# Editing a nanobody against SecB

The target is the preprotein translocase subunit SecB.

Target sequence: MDFDKDKYKKLIKDVKIMNILLKELKIDDVKLPNKDNEDVQVELTYKCENFNSVNDIIEFYPLFNISVLKNKDVFVNIEFTLRAIYEIEDLKSYDQVYIAEFIDRNIPVNVWPYAREIISSLTTRIGYPALVIDPFKRS

Starting nanobody, numbered sequentially along the chain: QVQLVESGGGLVQPGGRLRLSCAASGFTSSIPYMQWYRQSPGTERELVAAILTVSGNTDYGDSVKGRFTISRDNAKTTVYLEMNSLKPEDTATYYCSAFKFSRFYWGRGTQVTVSS

Every structure and outcome here is a computed prediction, not a measurement.

## Mutant 1: L52F, D59P, F101L

The binder's Leu52 rests against target Phe51, Gln96 and Ala100, Asp59 grazes Gln96, and Phe101 lies against Asp104, Arg105 and Arg138. Which direction does predicted binding move with these edits?

Result: Downward, so the starting design stays. No reliable pose emerges. A rigid ring may fit poorly at 52, or leucine may cover too little surface at 101.

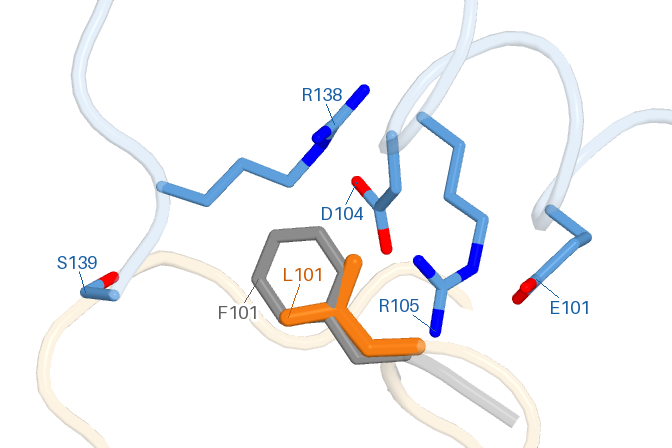
F101L near target Asp104, Arg105 and Arg138, with the old side chain gray, the new one orange and target residues blue. Here and below, any dashes link polar atoms that lie close in one sampled model; the description keeps to bonds found in a majority of the models.

## Mutant 2: Y33P, V54I, S102D

Binder Tyr33 covers target Gln96 and Val97, Val54 touches Glu49, and Ser102 meets Phe3 and hydrogen-bonds to Glu101. Does this mutant weaken or strengthen the modelled association?

Result: It weakens it, and the edits are dropped. The placement is uncertain, but aspartate beside Glu101 could be repelled, and proline removes an aromatic surface.

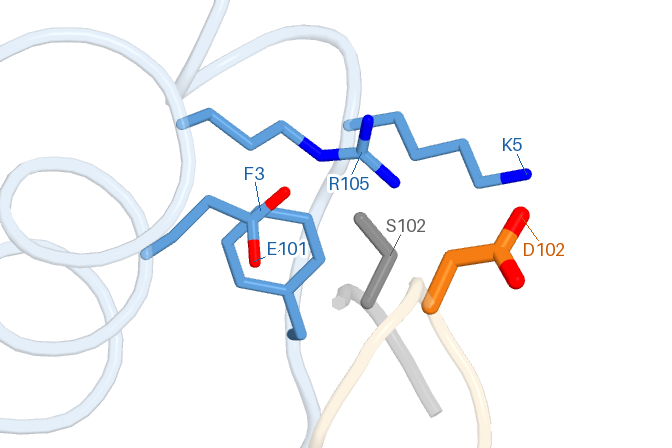
S102D laid onto the earlier pose, near target Phe3, Glu101 and Arg105.

## Mutant 3: S30N, V54H, N57F

Binder Ser30 brushes target Asp104, Val54 meets Glu49, and Asn57 just reaches Phe51 and Gln96. Is this mutant expected to be a weaker binder?

Result: Yes, weaker, and it is set aside. The new rings may be awkward to accommodate, though without a trustworthy pose that is a guess.

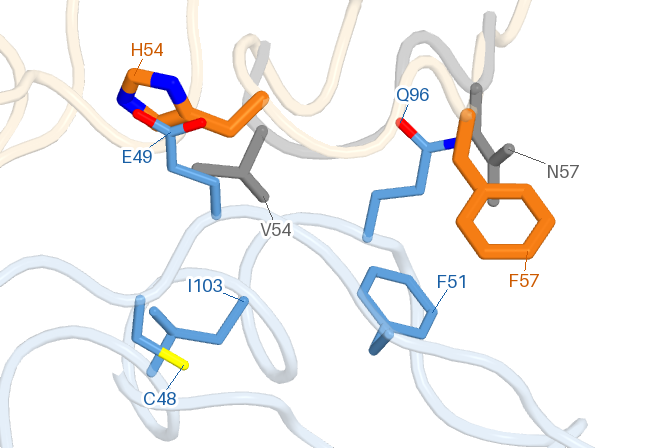
V54H and N57F with target Glu49, Phe51 and Gln96.

## Mutant 4: T28G, K100G

Binder Thr28 touches target Ser139, and Lys100 forms a salt bridge with Asp104. Compared with the best design so far, has predicted binding improved?

Result: No, it has declined, and neither edit stays. The binder finds no convincing position. Glycine cannot make the salt bridge, and it may also loosen both loops.

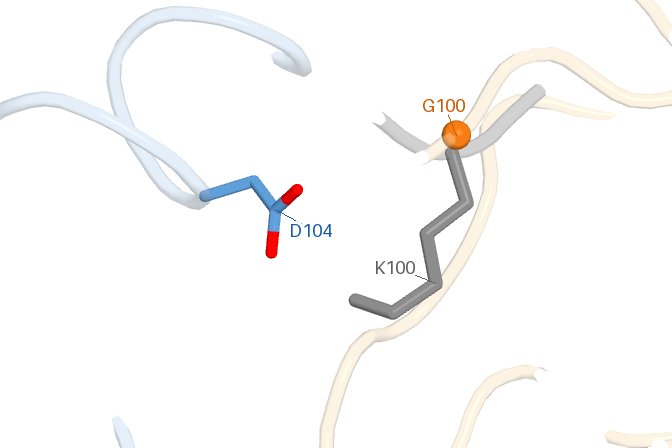
K100G beside target Asp104.

## Mutant 5: S30V, D59R, F99L

Binder Ser30 and Asp59 only skim target Asp104 and Gln96, respectively, while Phe99 nestles among Phe3, Val97 and Glu101. Which way does computed binding move?

Result: Downward, so the start is retained. No dependable complex appears. Leucine may fill the phenylalanine's space incompletely, although either accompanying edit could be responsible.

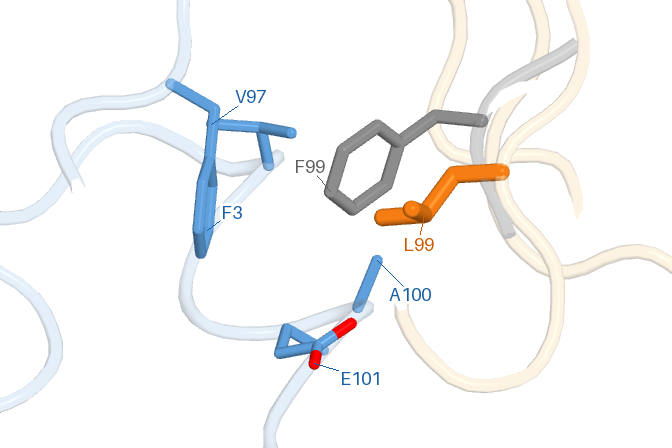
F99L among target Phe3, Val97 and Glu101.

## Mutant 6: F99Y, F101E

Both edits fall in the binder's CDR3 loop, where Phe99 meets target Phe3, Val97 and Glu101, and Phe101 meets Asp104, Arg105 and Arg138. Do they weaken or strengthen the predicted association?

Result: They weaken it and are discarded, with the pose unresolved. Glutamate might seem suited to the arginines, but it sacrifices a ring and brings negative charge near Asp104. The added hydroxyl at 99 may also be unwelcome.

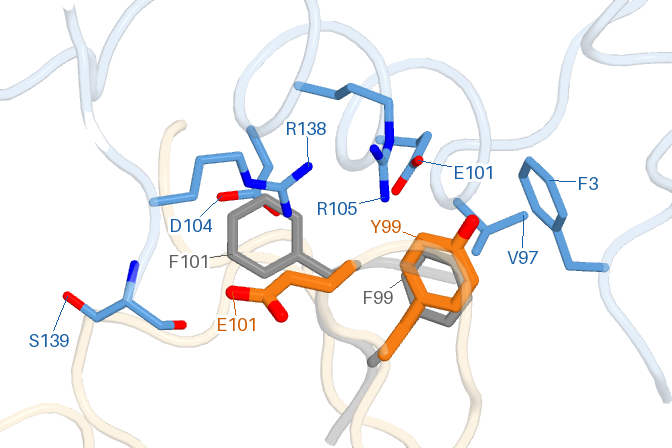
F101E and F99Y with target Phe3, Val97, Asp104, Arg105 and Arg138.

## Mutant 7: V54E, T58V, D59S

In CDR2, binder Val54 sits against target Glu49, while Thr58 and Asp59 lie at the fringe of Gln96. Do these edits make a weaker binder in the prediction?

Result: Yes, and the starting design stands. The geometry is unsettled, but repulsion between Glu54 and target Glu49 is plausible.

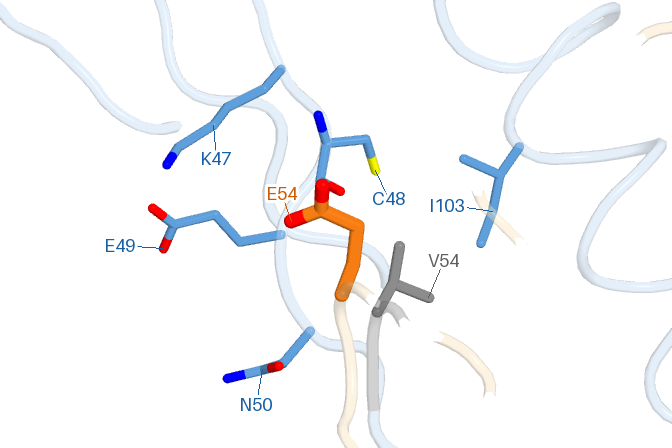
V54E near target Lys47, Glu49 and Asn50.

## Mutant 8: P32L, L52M, V54I

Binder Pro32 contacts target Ala100 and Asp104, Leu52 contacts Phe51, Gln96 and Ala100, and Val54 contacts Glu49. Has modelled binding improved over the best design so far?

Result: Yes, greatly, and all three edits carry forward. Leu32 lies on Ala100 and Ile103, Met52 additionally reaches Ile99, and Ile54 adds Phe51. Binder Ser55 gains a hydrogen bond to Gln96, and Asn57 settles against that same residue.

Together, the longer nonpolar side chains probably cover this hydrophobic patch more fully. V54I also appeared in the weaker mutant 2, so an edit's company matters.

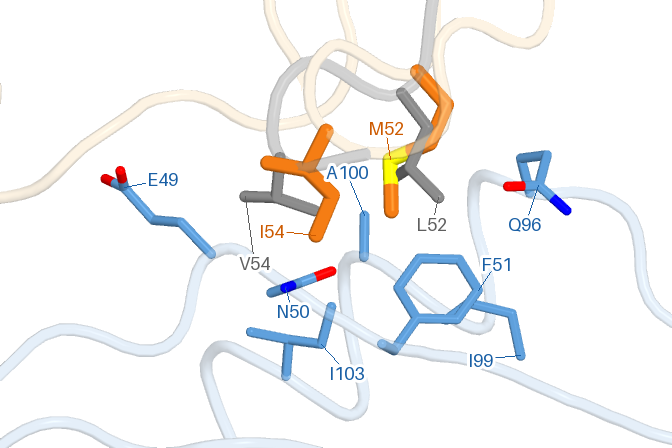
L52M and V54I against target Glu49, Phe51, Gln96, Ile99 and Ala100.

## Mutant 9: L32M, F99V

Binder Leu32 now rests on target Ala100 and Ile103, and Phe99 still meets Phe3, Val97 and Glu101. Which direction does predicted binding take?

Result: Sharply downward, so mutant 8 is kept. No credible pose remains. Both replacements are hydrophobic, which suggests that shape matters too: valine has far less reach than phenylalanine.

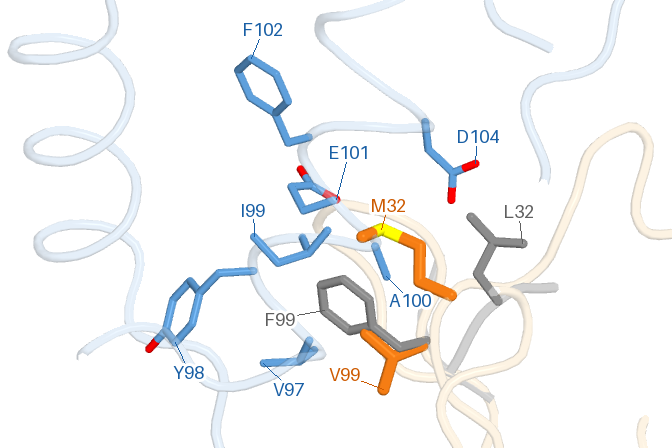
L32M and F99V laid onto the earlier pose, near target Val97, Ala100 and Glu101.

## Mutant 10: I54D, S55G, S102R

Binder Ile54 touches target Glu49 and Phe51. Ser55 touches Phe51 and hydrogen-bonds to Gln96, while Ser102 touches Phe3 and hydrogen-bonds to Glu101 and Arg105. Do the edits weaken or strengthen the computed association?

Result: They weaken it greatly and are dropped. Asp54 merely grazes Asn50, and Gly55 makes no lasting contact. Arg102 gains a salt bridge to Glu101 but sits near the like-charged Arg105, and binder Phe101 loses Asp104 and Arg138. The bridge and some new packing elsewhere apparently cannot repay these losses.

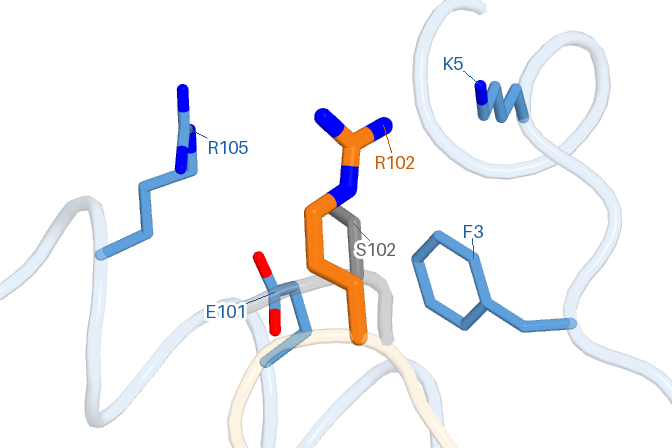
S102R with target Phe3, Glu101 and Arg105.

## Mutant 11: Y33W, I54L, F104G

Binder Tyr33 covers target Gln96 and Val97, Ile54 meets Glu49 and Phe51, and Phe104 lies along Met1, Asp2 and Phe3. Is this mutant predicted to bind more weakly?

Result: Yes, much more weakly, and mutant 8 stays. The model offers no firm placement. Glycine removes the ring that meets the start of the target chain, and tryptophan may crowd Gln96 and Val97.

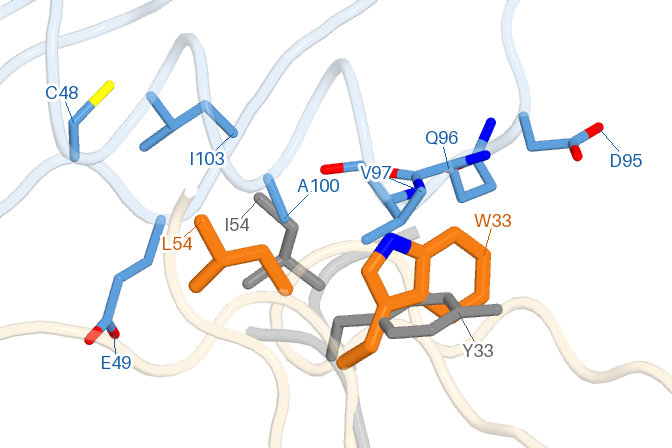
Y33W and I54L laid onto the earlier pose, near target Glu49, Gln96 and Val97.

## Mutant 12: S30K, N57I, S102G

Binder Ser30 now hydrogen-bonds to target Glu49, and Asn57 leans on Gln96. Ser102 touches Phe3 and hydrogen-bonds to Glu101 and Arg105. Is predicted binding better than in the best design so far?

Result: Yes, it is better, and the edits carry forward. Lys30 forms a salt bridge with Glu49, and Ile57 keeps the Gln96 contact. Gly102 retains only the backbone hydrogen bond to Glu101, while the backbone of binder Phe101 gains one to Arg105. Charge pairing and a closer backbone fit may both help.

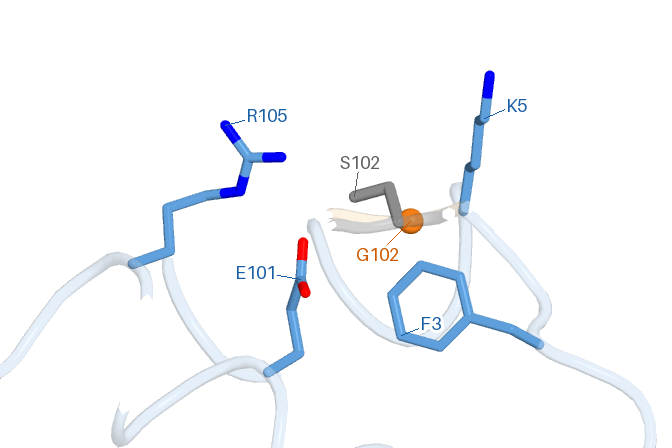
S102G near target Phe3, Glu101 and Arg105.

## Mutant 13: F101Y, R103E

Binder Phe101 lies against target Asp104, Arg105 and Arg138, with its backbone hydrogen-bonded to Glu101 and Arg105. Binder Arg103 has no consistent target partner. Which way does modelled binding move?

Result: Upward, making this the best design so far. Tyr101 preserves the same contacts, Glu103 also lacks a partner, and binder Thr28 gains a hydrogen bond to the backbone of Ser139. The contacts at the edited positions do not explain the gain.

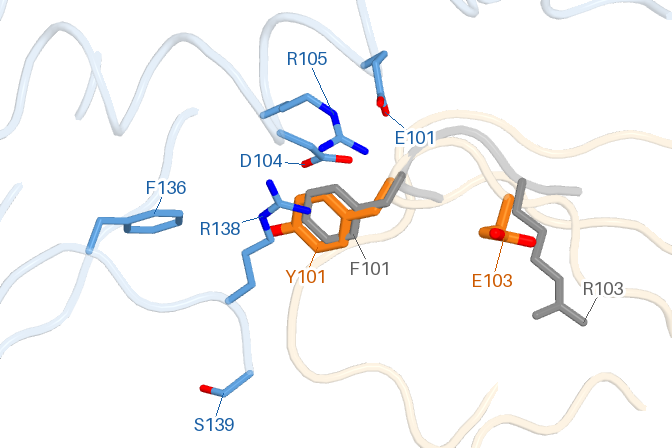
F101Y and R103E with target Glu101, Asp104, Arg105 and Arg138.

## Mutant 14: Y33H, I54T

Binder Tyr33 rests on target Gln96 and Val97, and Ile54 on Glu49 and Phe51. Do these edits weaken or strengthen the expected association?

Result: They weaken it, so mutant 13 stays. His33 keeps the old partners, adds Met1 and hydrogen-bonds to Gln96. Thr54 hydrogen-bonds to the backbone of Glu49 but loses Phe51.

Other contacts form with Met1 and Gln96, yet binder Met52 loses Ile99, Ser55 loses Phe51, and Thr28 loses its bond to Ser139. The new hydrogen bonds seem worth less than the lost hydrophobic packing.

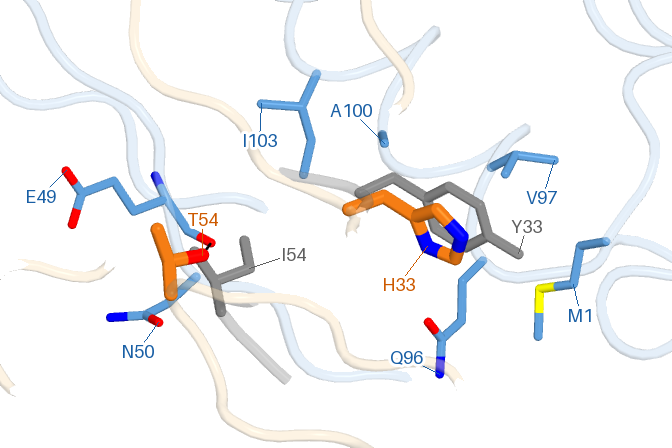
Y33H and I54T with target Met1, Glu49, Gln96 and Val97.

## Mutant 15: Y33H, S55K, F99S

Binder Tyr33 contacts target Gln96 and Val97, Ser55 touches Phe51 and hydrogen-bonds to Gln96, and Phe99 meets Phe3, Val97 and Glu101. Is this a weaker binder in the model?

Result: Yes, far weaker, and the edits are discarded. No clear pose survives. Y33H still allowed one in mutant 14, so suspicion falls on the missing ring at 99 or the long lysine at 55.

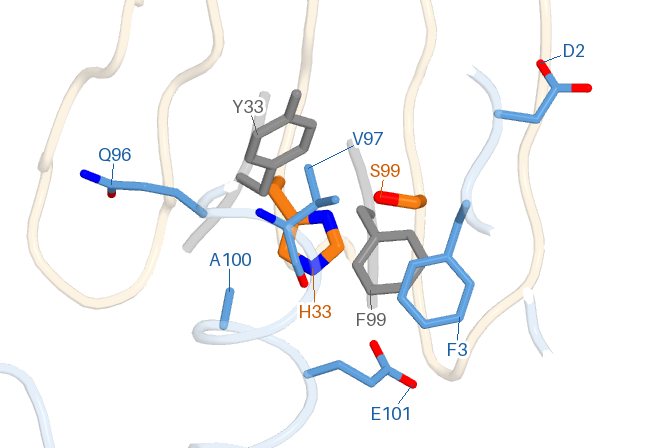
Y33H and F99S near target Phe3, Gln96, Val97 and Glu101.

## What SecB wants from a binder

The best design overall is mutant 13, which carries S30K, P32L, L52M, V54I, N57I, F101Y, S102G and R103E. Its interface is confidently modelled, and it is predicted to bind far better than the start.

Final sequence: QVQLVESGGGLVQPGGRLRLSCAASGFTSKILYMQWYRQSPGTERELVAAIMTISGITDYGDSVKGRFTISRDNAKTTVYLEMNSLKPEDTATYYCSAFKYGEFYWGRGTQVTVSS

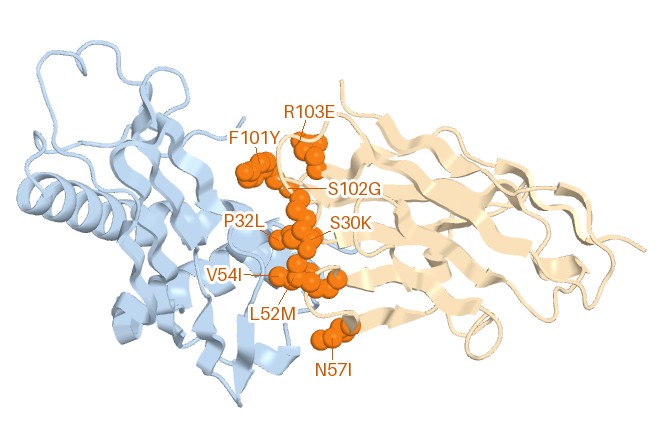
The final complex, with the target pale blue, the binder pale orange and side chains that differ from the start as orange spheres.

Because the edits came in groups, each preference is an inference. The predictions favor nonpolar side chains of the right shape, namely binder Leu32, Met52 and Ile54, over target Phe51, Ile99, Ala100 and Ile103. They also favor aromatic rings: Tyr33 on Gln96 and Val97, Phe99 and Phe104 beside Phe3, and Tyr101 against Arg105 and Arg138.

Around this packing, the favored design pairs binder Lys30 with target Glu49 and Lys100 with Asp104. It keeps a small hydrogen-bonding serine at 55, sets Ile57 against Gln96, and uses glycine at 102, whose backbone bonds to Glu101.

The predictions argue against replacing Tyr33 or Phe99, removing the ring at 101 or 104, placing acidic or polar side chains at 54, and putting either charge at 102. They also disfavor trading hydrophobic contact for extra hydrogen bonds.